# Fitting an antibody to a DUF4314 domain

How can an antibody hold a surface where greasy and acidic side chains sit side by side? On this DUF4314 domain-containing protein, strands bearing leucine and tryptophan adjoin loops bearing aspartate, methionine and proline. A binder must cover the nonpolar groups without stranding the polar ones away from water.

Target sequence: MKPISKERLAHLRKQYPAGARVQLLWMDDMQAPPTGTKGTVWGVDDTGSIMVQWDNGSSLNVVYGIDSCKVIDEKSREEA

Starting antibody Fv: VH: QVQLVQSGAEVKKPGASVKVSCKASGYTFTDRYIHWVRQAPGQGLEYMGWIKPKDGTTNYAQKFQGRVTMTRDTSISTVYMEVRRLRSDDTAVYYCATSDSPLSVWGQGTLVTVSS VL: DIVMTQSPSSLSASVGDRVTITCRASQNIQLDLHWYQHEPGKAPKLLIYAADVLHGGVTSRFSGSGSGTDFTLTISTLQPEDFATYYCLQFYKNSVTFGGGTKVDIK

In silico complex, binder last:
């Protein structure tokens, strides 16, 4: 696994800003939330991992190069 | 490039054991689970279980509990899958696969033939 | 255990046909449904993961849909290389089960 480039990291931080809603596509951890679980991004760390508070209570990261998620067009339930 | 290379075909008699190896390359071996799947002739794909190479933790599908053992040697980036007390219906092609994107990289398969 | 019911078990089709294959889960598995192509003599190939996400390098003739219990794989315009057996796989909460498979044969 190559370290993330500065250009790629900047792109990820733009794509996954704090507050973005995401949906889990795959996480390589047997304690992961199920695929399809939704969550809210709170940052992207220096390795490119996306830090997410999952709606089921988990706080496992989406690890760069291993796990995946997608941004969803969903407003926070708290913003009704 | 992520790659899984399995040991060669085996012919066994009923009651024997077989141990199939799966050598990983192109990634950090301890970062991903290794899964095992088999296909008997004329049958569908059958999930067997997984091993976590980092700590050796395993989980076996119920059908294989008690007859299957998975181990690893992190020094050579290799997992092993052993089936004991072989029967003729254990004749199958056995595959290992990684868990980056669910089961996206597969070994080439190992034919195990169990015949008297 | 989560039971995956895949249908049809086999079908005959011509090049150019639209082919639809379904999987039904015995309980809600959210999006944890993945599709594979398997040709005799080759390792299985991941096509679609998370119900509708096309795996890198897979032709866009393949698409997936569904959530919860009902899932569909579609081949929009069948090509000669698509005659194979197709499997769904569920991975929900570490319970891993393949569907029974759908063999797609030339008509």
């Amino acid at each position: 696994m190559k370290p993330i480039s500065k250009e790629r990291l900047a792109h990820l931080r733009k794509q996954y800003p704090a507050g973005a809603r995401v949906q889990l596509l795959w996480m390589d951890d047997m304690q992961a939330p199920p695929t399809g679980t939704k969550g809210t991004v709170w940052g992207v760390d220096d390795t490119g991992s996306i830090m997410v508070q999952w709606d089921n209570g988990s706080s496992l990261n989406v690890v760069y190069g291993i796990d995946s998620c997608k941004v969803i067009d969903e407003k926070s339930r708290e913003e009704a | 490039q992520v790659q899984l290379v399995q040991s060669g075909a085996e012919v066994k008699k009923p009651g024997a054991s077989v141990k199939v190896s799966c050598k990983a390359s192109g990634y950090t071996f301890t970062d991903r689970y290794i899964h095992w799947v088999r296909q008997a002739p004329g049958q569908g794909l059958e999930y067997m279980g997984w091993i976590k190479p980092k700590d050796g933790t395993t989980n076996y599908a119920q059908k294989f509990q008690g007859r299957v053992t998975m181990t690893r040697d992190t020094s050579i980036s290799t997992v092993y899958m052993e089936v004991r007390r072989l029967r003729s219906d254990d004749t199958a092609v056995y595959y290992c696969a990684t868990s980056d994107s669910p089961l996206s990289v597969w070994g080439q398969g190992t034919l195990v033939t169990v015949s008297s | 255990d989560i039971v995956m019911t895949q249908s049809p078990s086999s079908l005959s089709a011509s090049v150019g046909d639209r082919v639809t294959i379904t999987c039904r889960a015995s309980q809600n598995i959210q999006l944890d449904l993945h599709w594979y192509q398997h040709e005799p003599g080759k390792a299985p190939k991941l096509l679609i993961y998370a119900a509708d996400v096309l795996h890198g390098g897979v032709t866009s003739r393949f698409s997936g849909s569904g959530s919860g219990t009902d899932f569909t794989l579609t081949i929009s315009t069948l090509q000669p290389e698509d005659f194979a057996t197709y499997y769904c796989l569920q991975f929900y909460k570490n319970s891993v089960t393949f569907g029974g498979g759908t063999k797609v044969d030339i008509k």

All structures and binding outcomes here come from computation, and none was measured in the lab. HC and LC mark the antibody's heavy and light chains, each numbered sequentially; residues without either label belong to the target. Each step alters the template, the best design so far. Changes come in groups, so explanations are inferences.

## The loops around Trp26, Met30 and Thr35

Q: Step 1 tries HC Ser101→Asp + HC Pro102→Arg + LC Asp52→Ser. What would you anticipate for binding?

A: A large predicted decline, with no reliable pose. In the template, HC Pro102 rests against Trp26, HC Ser101 brushes it, and LC Asp52 grazes Lys70. Putting charges beside the tryptophan while removing a rigid proline may spoil that fit.

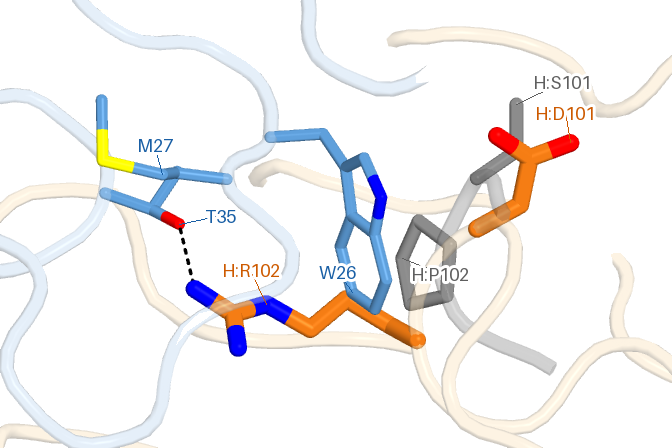
HC Pro102→Arg + HC Ser101→Asp near Trp26, Met27 and Thr35, with old side chains gray, new ones orange and target residues blue. Only one of the repeated predictions is pictured each time, with dashes for its possible hydrogen bonds; only those that persist from model to model count as bonds in the text.

Q: In step 2, would HC His35→Phe + LC Asp52→Tyr + LC Asn94→Met lose grip on the target?

A: Yes, the predicted grip loosens sharply, and the pose is too uncertain to read. The template's LC Asn94 lies against Met30 and hydrogen-bonds to its backbone, a bond methionine's side chain cannot replace. The bulkier rings may also crowd positions that only skim Met30 and Lys70.

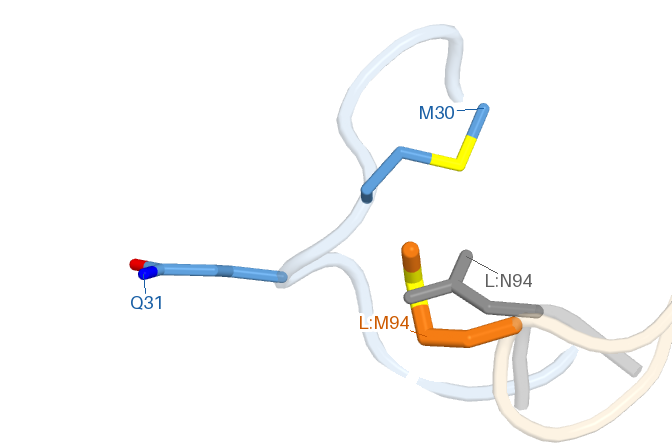
LC Asn94→Met near Met30 and Gln31, overlaid on the template's pose.

Q: For step 3, rank HC Ser101→Gly + LC Gln30→Met + LC Asp32→Gly against the template. Which should bind more strongly?

A: The variant is predicted to be stronger and becomes the template. LC Met30 gives up glutamine's hydrogen bonds to Thr35 and Thr37 and lies across Pro34 and Gly36, a patch that plausibly suits a nonpolar chain. LC Gly32 drops aspartate's bond to Thr35, while HC Gly101 still only brushes Trp26. HC Ser99 loses its backbone bond to Trp26 and its bond to Asp28, so a design can shed hydrogen bonds and still advance.

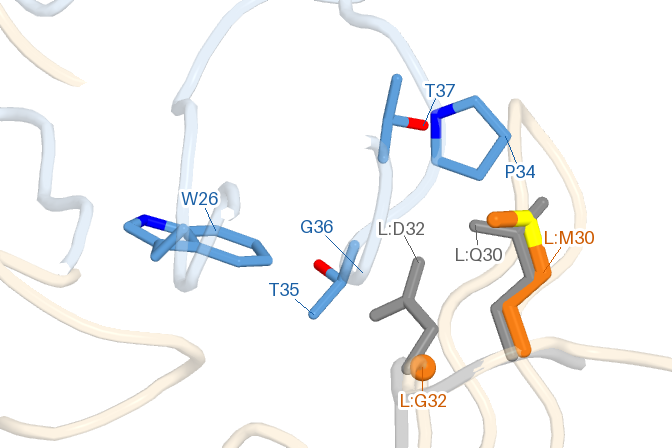
LC Gln30→Met + LC Asp32→Gly with Trp26 and the stretch from Pro34 to Thr37.

## The Asp28 region and the light-chain rim

Q: Step 4 introduces HC Tyr33→Asp + HC Ser99→Asp + HC Gly101→Ala. What outcome would you expect?

A: A predicted decline. HC Tyr33 covers Asp28 and Asp29 and bonds to the Met30 backbone; aspartate there reaches only Asp28. Both new carboxylates sit close to Asp28, and repulsion probably outweighs HC Asp99's contacts with Trp26. HC Ala101 remains a glancing contact.

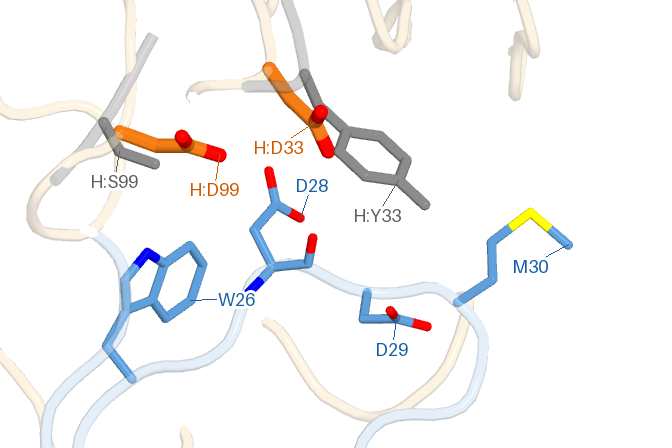
HC Tyr33→Asp + HC Ser99→Asp beside Trp26, Asp28, Asp29 and Met30.

Q: Would step 5, HC Asp31→Ser + HC Arg32→Leu + LC Ile29→Asn + LC Leu31→Phe, weaken the hold?

A: Yes, the modelled hold weakens greatly. LC Phe31 keeps leucine's backbone bond to Thr35 but loses Gln23, suggesting that a flat ring fits less well. HC Ser31 withdraws from Ile66, and HC Leu32 sets an uncharged, greasy group against Ile66 and acidic Asp28. LC position 29 stays marginal.

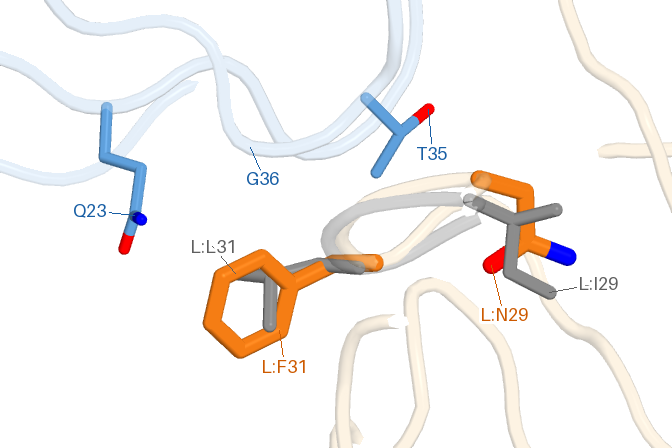
LC Leu31→Phe + LC Ile29→Asn near Gln23, Thr35 and Gly36.

Q: Which ranks higher in step 6, the template or HC Arg32→Lys + HC Asp100→Asn + LC Gly32→Asp + LC Tyr92→Asn?

A: The template is predicted to bind more strongly. LC Asn92 loses tyrosine's contact with Pro34, and LC Met30 slips off that proline too. Aromatic rings stack well on proline, so uncovering it may be the cost. LC Asp32 touches Thr35 again, while HC Lys32 and HC Asn100 engage even less than their predecessors.

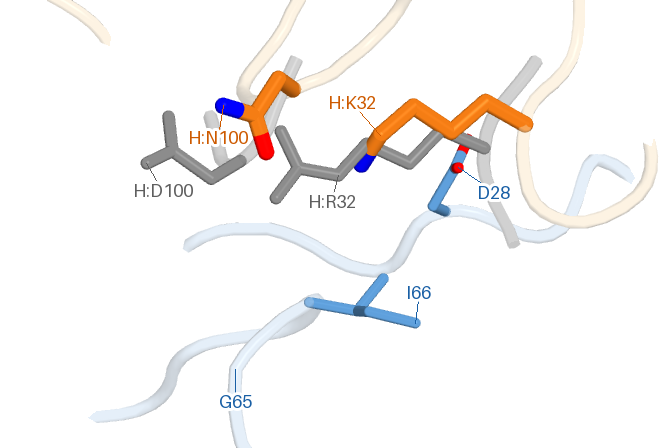
HC Arg32→Lys + HC Asp100→Asn near Asp28, Gly65 and Ile66.

Q: What would you anticipate from step 7, HC Thr28→Tyr + HC Gly101→Trp + LC Tyr92→Arg?

A: A computed decline. HC Tyr28 still meets Met1, LC Arg92 still meets Pro34, HC Trp101 newly reaches Ser68, and HC Ser99 recovers its lost bonds. These contacts do not explain the setback.

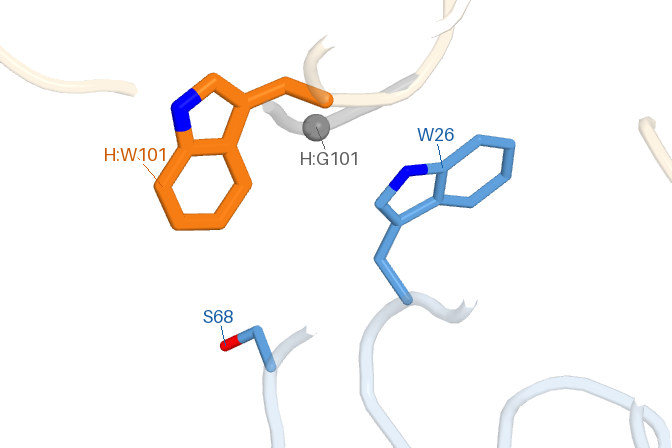
HC Gly101→Trp near Trp26 and Ser68.

Q: Would the step 8 variant, HC Ser99→Thr + HC Gly101→Ser + LC Gly32→Asp, lose grip?

A: Yes, its grip is expected to loosen. HC Thr99 presses on Trp26 rather than hydrogen-bonding to it, and bonds to Asp28 instead; its extra methyl may be awkward here. The other changes restore starting residues, with HC Ser101 skimming Trp26 and LC Asp32 bonding to Thr35. That bond may not repay the cost of taking a carboxylate out of water.

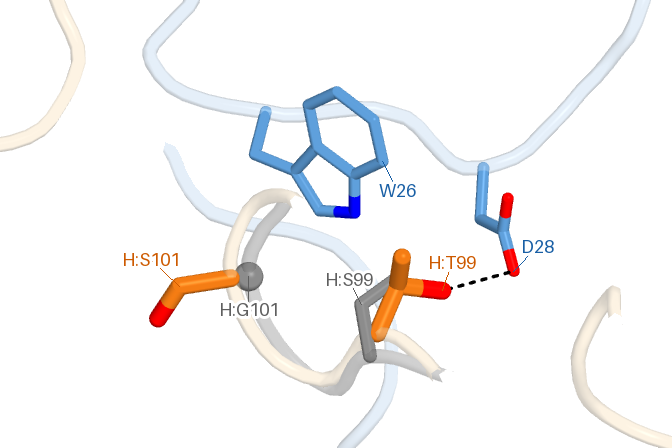
HC Ser99→Thr + HC Gly101→Ser beside Trp26 and Asp28.

## Around Trp26 and Ile66

Q: Step 9 brings HC Tyr27→Phe + HC Asp100→Ile + LC Val53→Thr. Does it or the template bind more strongly?

A: The variant appears stronger in the model, and its changes carry forward. Neither HC Phe27 nor HC Ile100 touches the target consistently, and LC Thr53 eases away from Leu25. The benefit may be indirect: HC Ser99 regains its bonds to Trp26 and Asp28, and LC Tyr49 bonds to Ser68. Step 7 shows, however, that those serine bonds alone guarantee nothing.

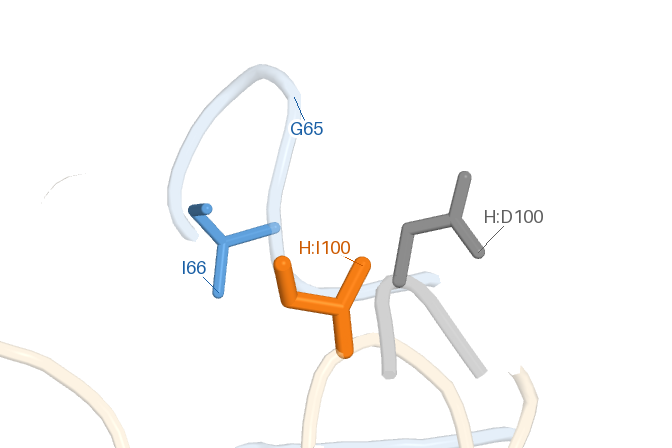
HC Asp100→Ile near Gly65 and Ile66.

Q: Step 10 tries HC Thr57→Asp + HC Gly101→Ala + LC Phe91→Trp + LC Ser95→Asn. What do you anticipate?

A: A predicted improvement, giving a new template. LC Trp91 spans Trp26 and Met30 as phenylalanine did, but offers a broader ring. LC His34 now meets Trp26 and HC Ile100 makes a backbone bond to it, although LC Asn94 lets go of Met30. Closer enclosure of Trp26 is a plausible cause. HC Asp57 and LC Asn95 make no lasting contact, and HC Ala101 only grazes Trp26.

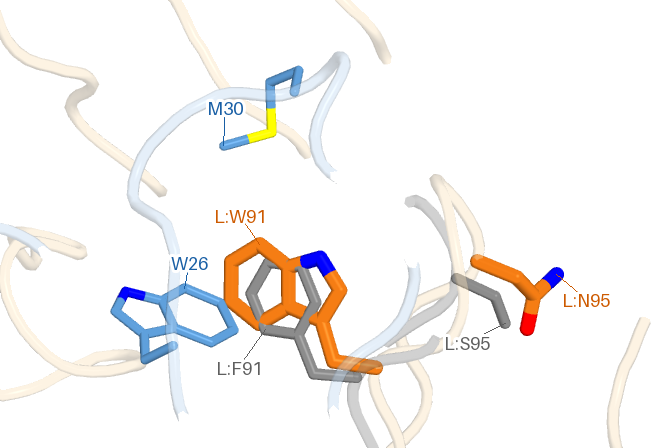
LC Phe91→Trp + LC Ser95→Asn with Trp26 and Met30.

Q: Would HC Ile100→Leu + LC Leu31→Trp + LC His34→Thr lose hold of the target in step 11?

A: Yes, by a wide predicted margin. HC Leu100 loses isoleucine's backbone bond to Trp26 and its snug contact with Ile66, so greasiness alone seems insufficient. LC Thr34 falls short of Trp26. LC Trp31 keeps the Thr35 backbone bond but misses Gln23, as phenylalanine did.

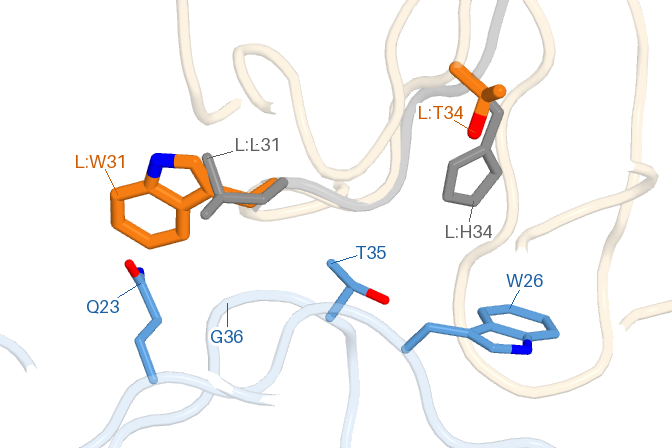
LC Leu31→Trp + LC His34→Thr near Gln23, Trp26, Thr35 and Gly36.

## The acidic loop and the Leu25 strand

Q: Rank step 12, HC Tyr33→Asp + HC Ile100→Ser + HC Pro102→Thr, against the template. Which comes out ahead?

A: The template, with far stronger predicted binding. HC Asp33 again brings like charge to Asp28 and abandons Asp29 and Met30, and the template's salt bridge from HC Arg32 to Asp28 disappears. HC Ser100 only skims Trp26 and Ile66, while HC Thr102 leaves Trp26. Charge pairing and nonpolar cover probably both suffer.

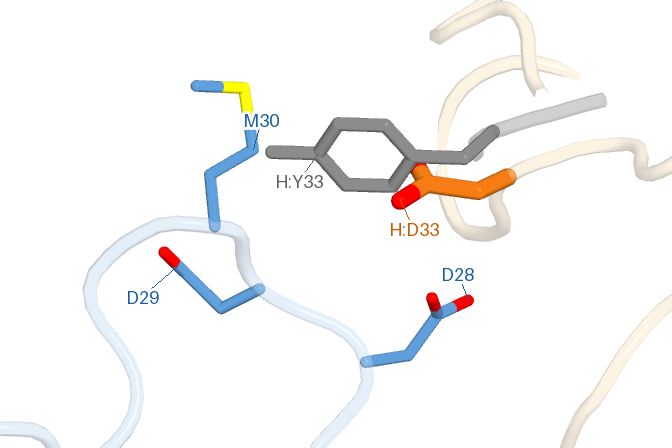
HC Tyr33→Asp beside Asp28, Asp29 and Met30.

Q: What outcome would you expect for step 13, HC Arg32→His + HC Tyr33→Phe + LC Ile29→Ser + LC Gly32→Arg?

A: A steep predicted decline, without a dependable pose. Mostly neutral histidine is a poor substitute in the Asp28 salt bridge, and phenylalanine lacks tyrosine's hydroxyl, the likely partner of the Met30 backbone. Both LC positions only graze Thr35 in the template, but arginine may not fit where glycine sits.

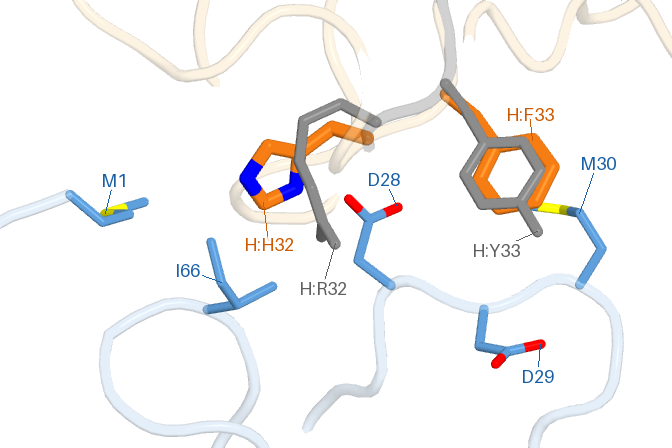
HC Tyr33→Phe + HC Arg32→His near Asp28, Asp29, Met30 and Ile66, overlaid on the template's pose.

Q: Would step 14, LC Tyr49→Ser + LC Thr53→Leu + LC Asn94→Arg, loosen the grip?

A: Yes, the computed grip loosens greatly. LC Tyr49, a framework residue, covers Leu25 and Trp26 and bonds to Ser68; serine does none of this. LC His34 also loses Trp26. LC Leu53 gains contact with Leu25, apparently too little to compensate, and LC Arg94 stays at the fringe of Met30.

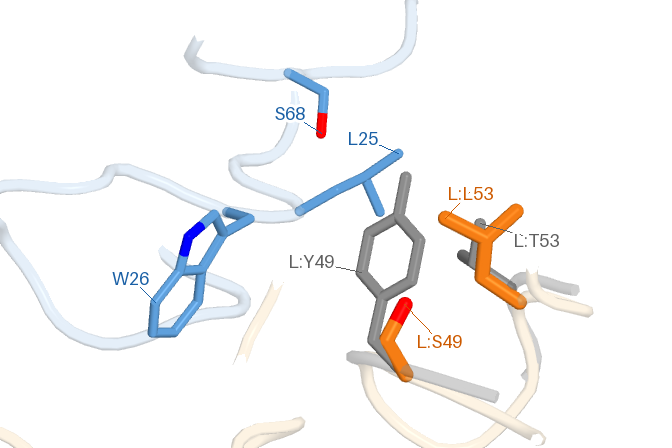
LC Tyr49→Ser + LC Thr53→Leu with Leu25, Trp26 and Ser68.

## From Trp26 to the Pro34 turn

Q: In step 15, which should bind better, HC Pro102→Asp + LC Leu31→Phe + LC Tyr92→Asp + LC Asn94→Asp or the template?

A: The template is predicted to be much stronger, and the variant has no trustworthy pose. Aspartates replace residues facing nonpolar Trp26, Pro34 and Met30, on a surface already carrying acids. The ring at LC position 31 may add to the mismatch.

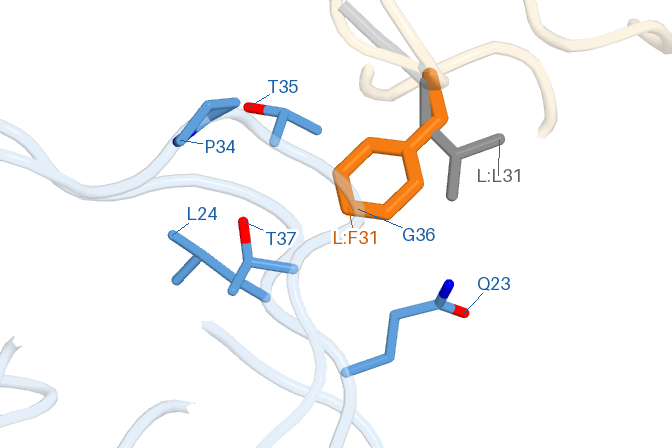
LC Leu31→Phe near Gln23, Pro34, Thr35 and Gly36, overlaid on the template's pose.

Q: Step 16 makes HC Ile100→Asn + LC Gly32→Asp + LC Thr53→Asn + LC Trp91→Phe. What would you anticipate?

A: A large modelled decline. HC Asn100 retreats from Trp26 and Ile66, LC Phe91 keeps Trp26 but loses Met30, and the HC Arg32 salt bridge breaks. LC Asp32 bonds to Thr35, LC Asn53 meets Leu25 and LC Asn94 returns to Met30, but these gains at the edge seem unable to offset a looser centre.

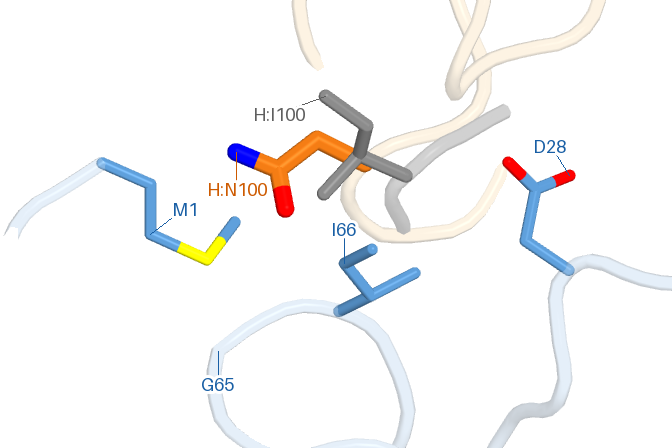
HC Ile100→Asn near Asp28, Gly65 and Ile66.

Q: Would HC Ser99→Thr + HC Ile100→Thr + LC Met30→Asn lose grip in step 17?

A: Yes, the predicted loss is large. HC Thr100, branched like isoleucine, preserves the contacts with Trp26 and Ile66. However, HC Thr99 loses serine's backbone bond to Trp26, and LC Asn30 leaves Pro34 and Gly36 for Thr35. HC Arg32 releases Asp28 and Ile66, which a new salt bridge from LC Asp52 to Lys70 apparently cannot make up for.

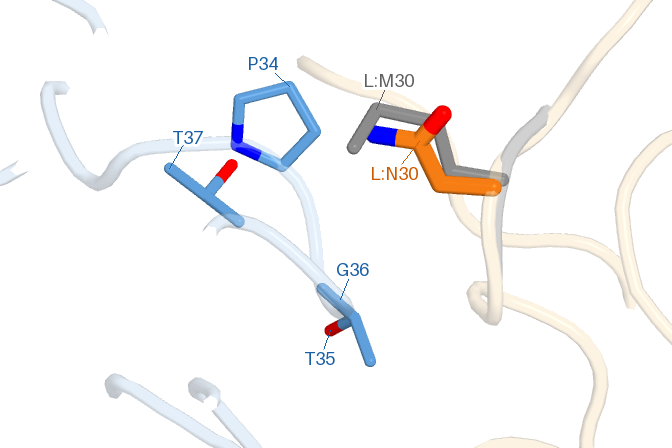
LC Met30→Asn beside Pro34, Thr35, Gly36 and Thr37.

## The whole interface

The best design is the step 10 template, which accumulates the changes of steps 3, 9 and 10. Its modelled interface is confident, and it is predicted to bind far better than the starting antibody.

Final sequences: VH: QVQLVQSGAEVKKPGASVKVSCKASGFTFTDRYIHWVRQAPGQGLEYMGWIKPKDGDTNYAQKFQGRVTMTRDTSISTVYMEVRRLRSDDTAVYYCATSIAPLSVWGQGTLVTVSS VL: DIVMTQSPSSLSASVGDRVTITCRASQNIMLGLHWYQHEPGKAPKLLIYAADTLHGGVTSRFSGSGSGTDFTLTISTLQPEDFATYYCLQWYKNNVTFGGGTKVDIK

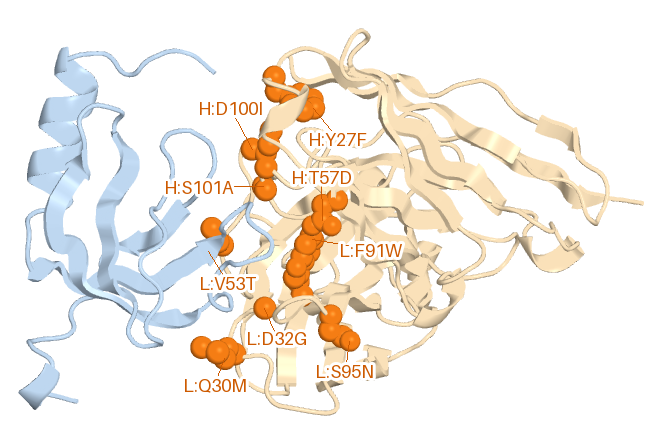
The final complex, with the target pale blue, the antibody pale orange and side chains that differ from the start as orange spheres.

Although no change is tested alone, the predictions favor enclosing Trp26 with rings: HC Pro102, LC His34, LC Tyr49 and LC Trp91. HC Ser99 and HC Ile100 add backbone hydrogen bonds to it, with a small hydroxyl side chain at the first position reaching Asp28 and a branched, nonpolar one at the second meeting Ile66.

At the acidic loop, they favor positive HC Arg32 opposite Asp28 and HC Tyr33 lying across the loop, with HC His35, HC Trp50 and LC Trp91 around Met30. Along the rim, they favor flexible, nonpolar LC Met30 and aromatic LC Tyr92 on Pro34, leucine at LC position 31 against Gln23, Thr35 and Gly36, and LC Tyr49 with small LC Ala50 over Leu25.

The predictions argue against aspartate facing Asp28 or the nonpolar patches, aromatic rings at LC position 31, large side chains at HC position 101 or LC position 32, and trading cover of Trp26 for polar contacts at the edge.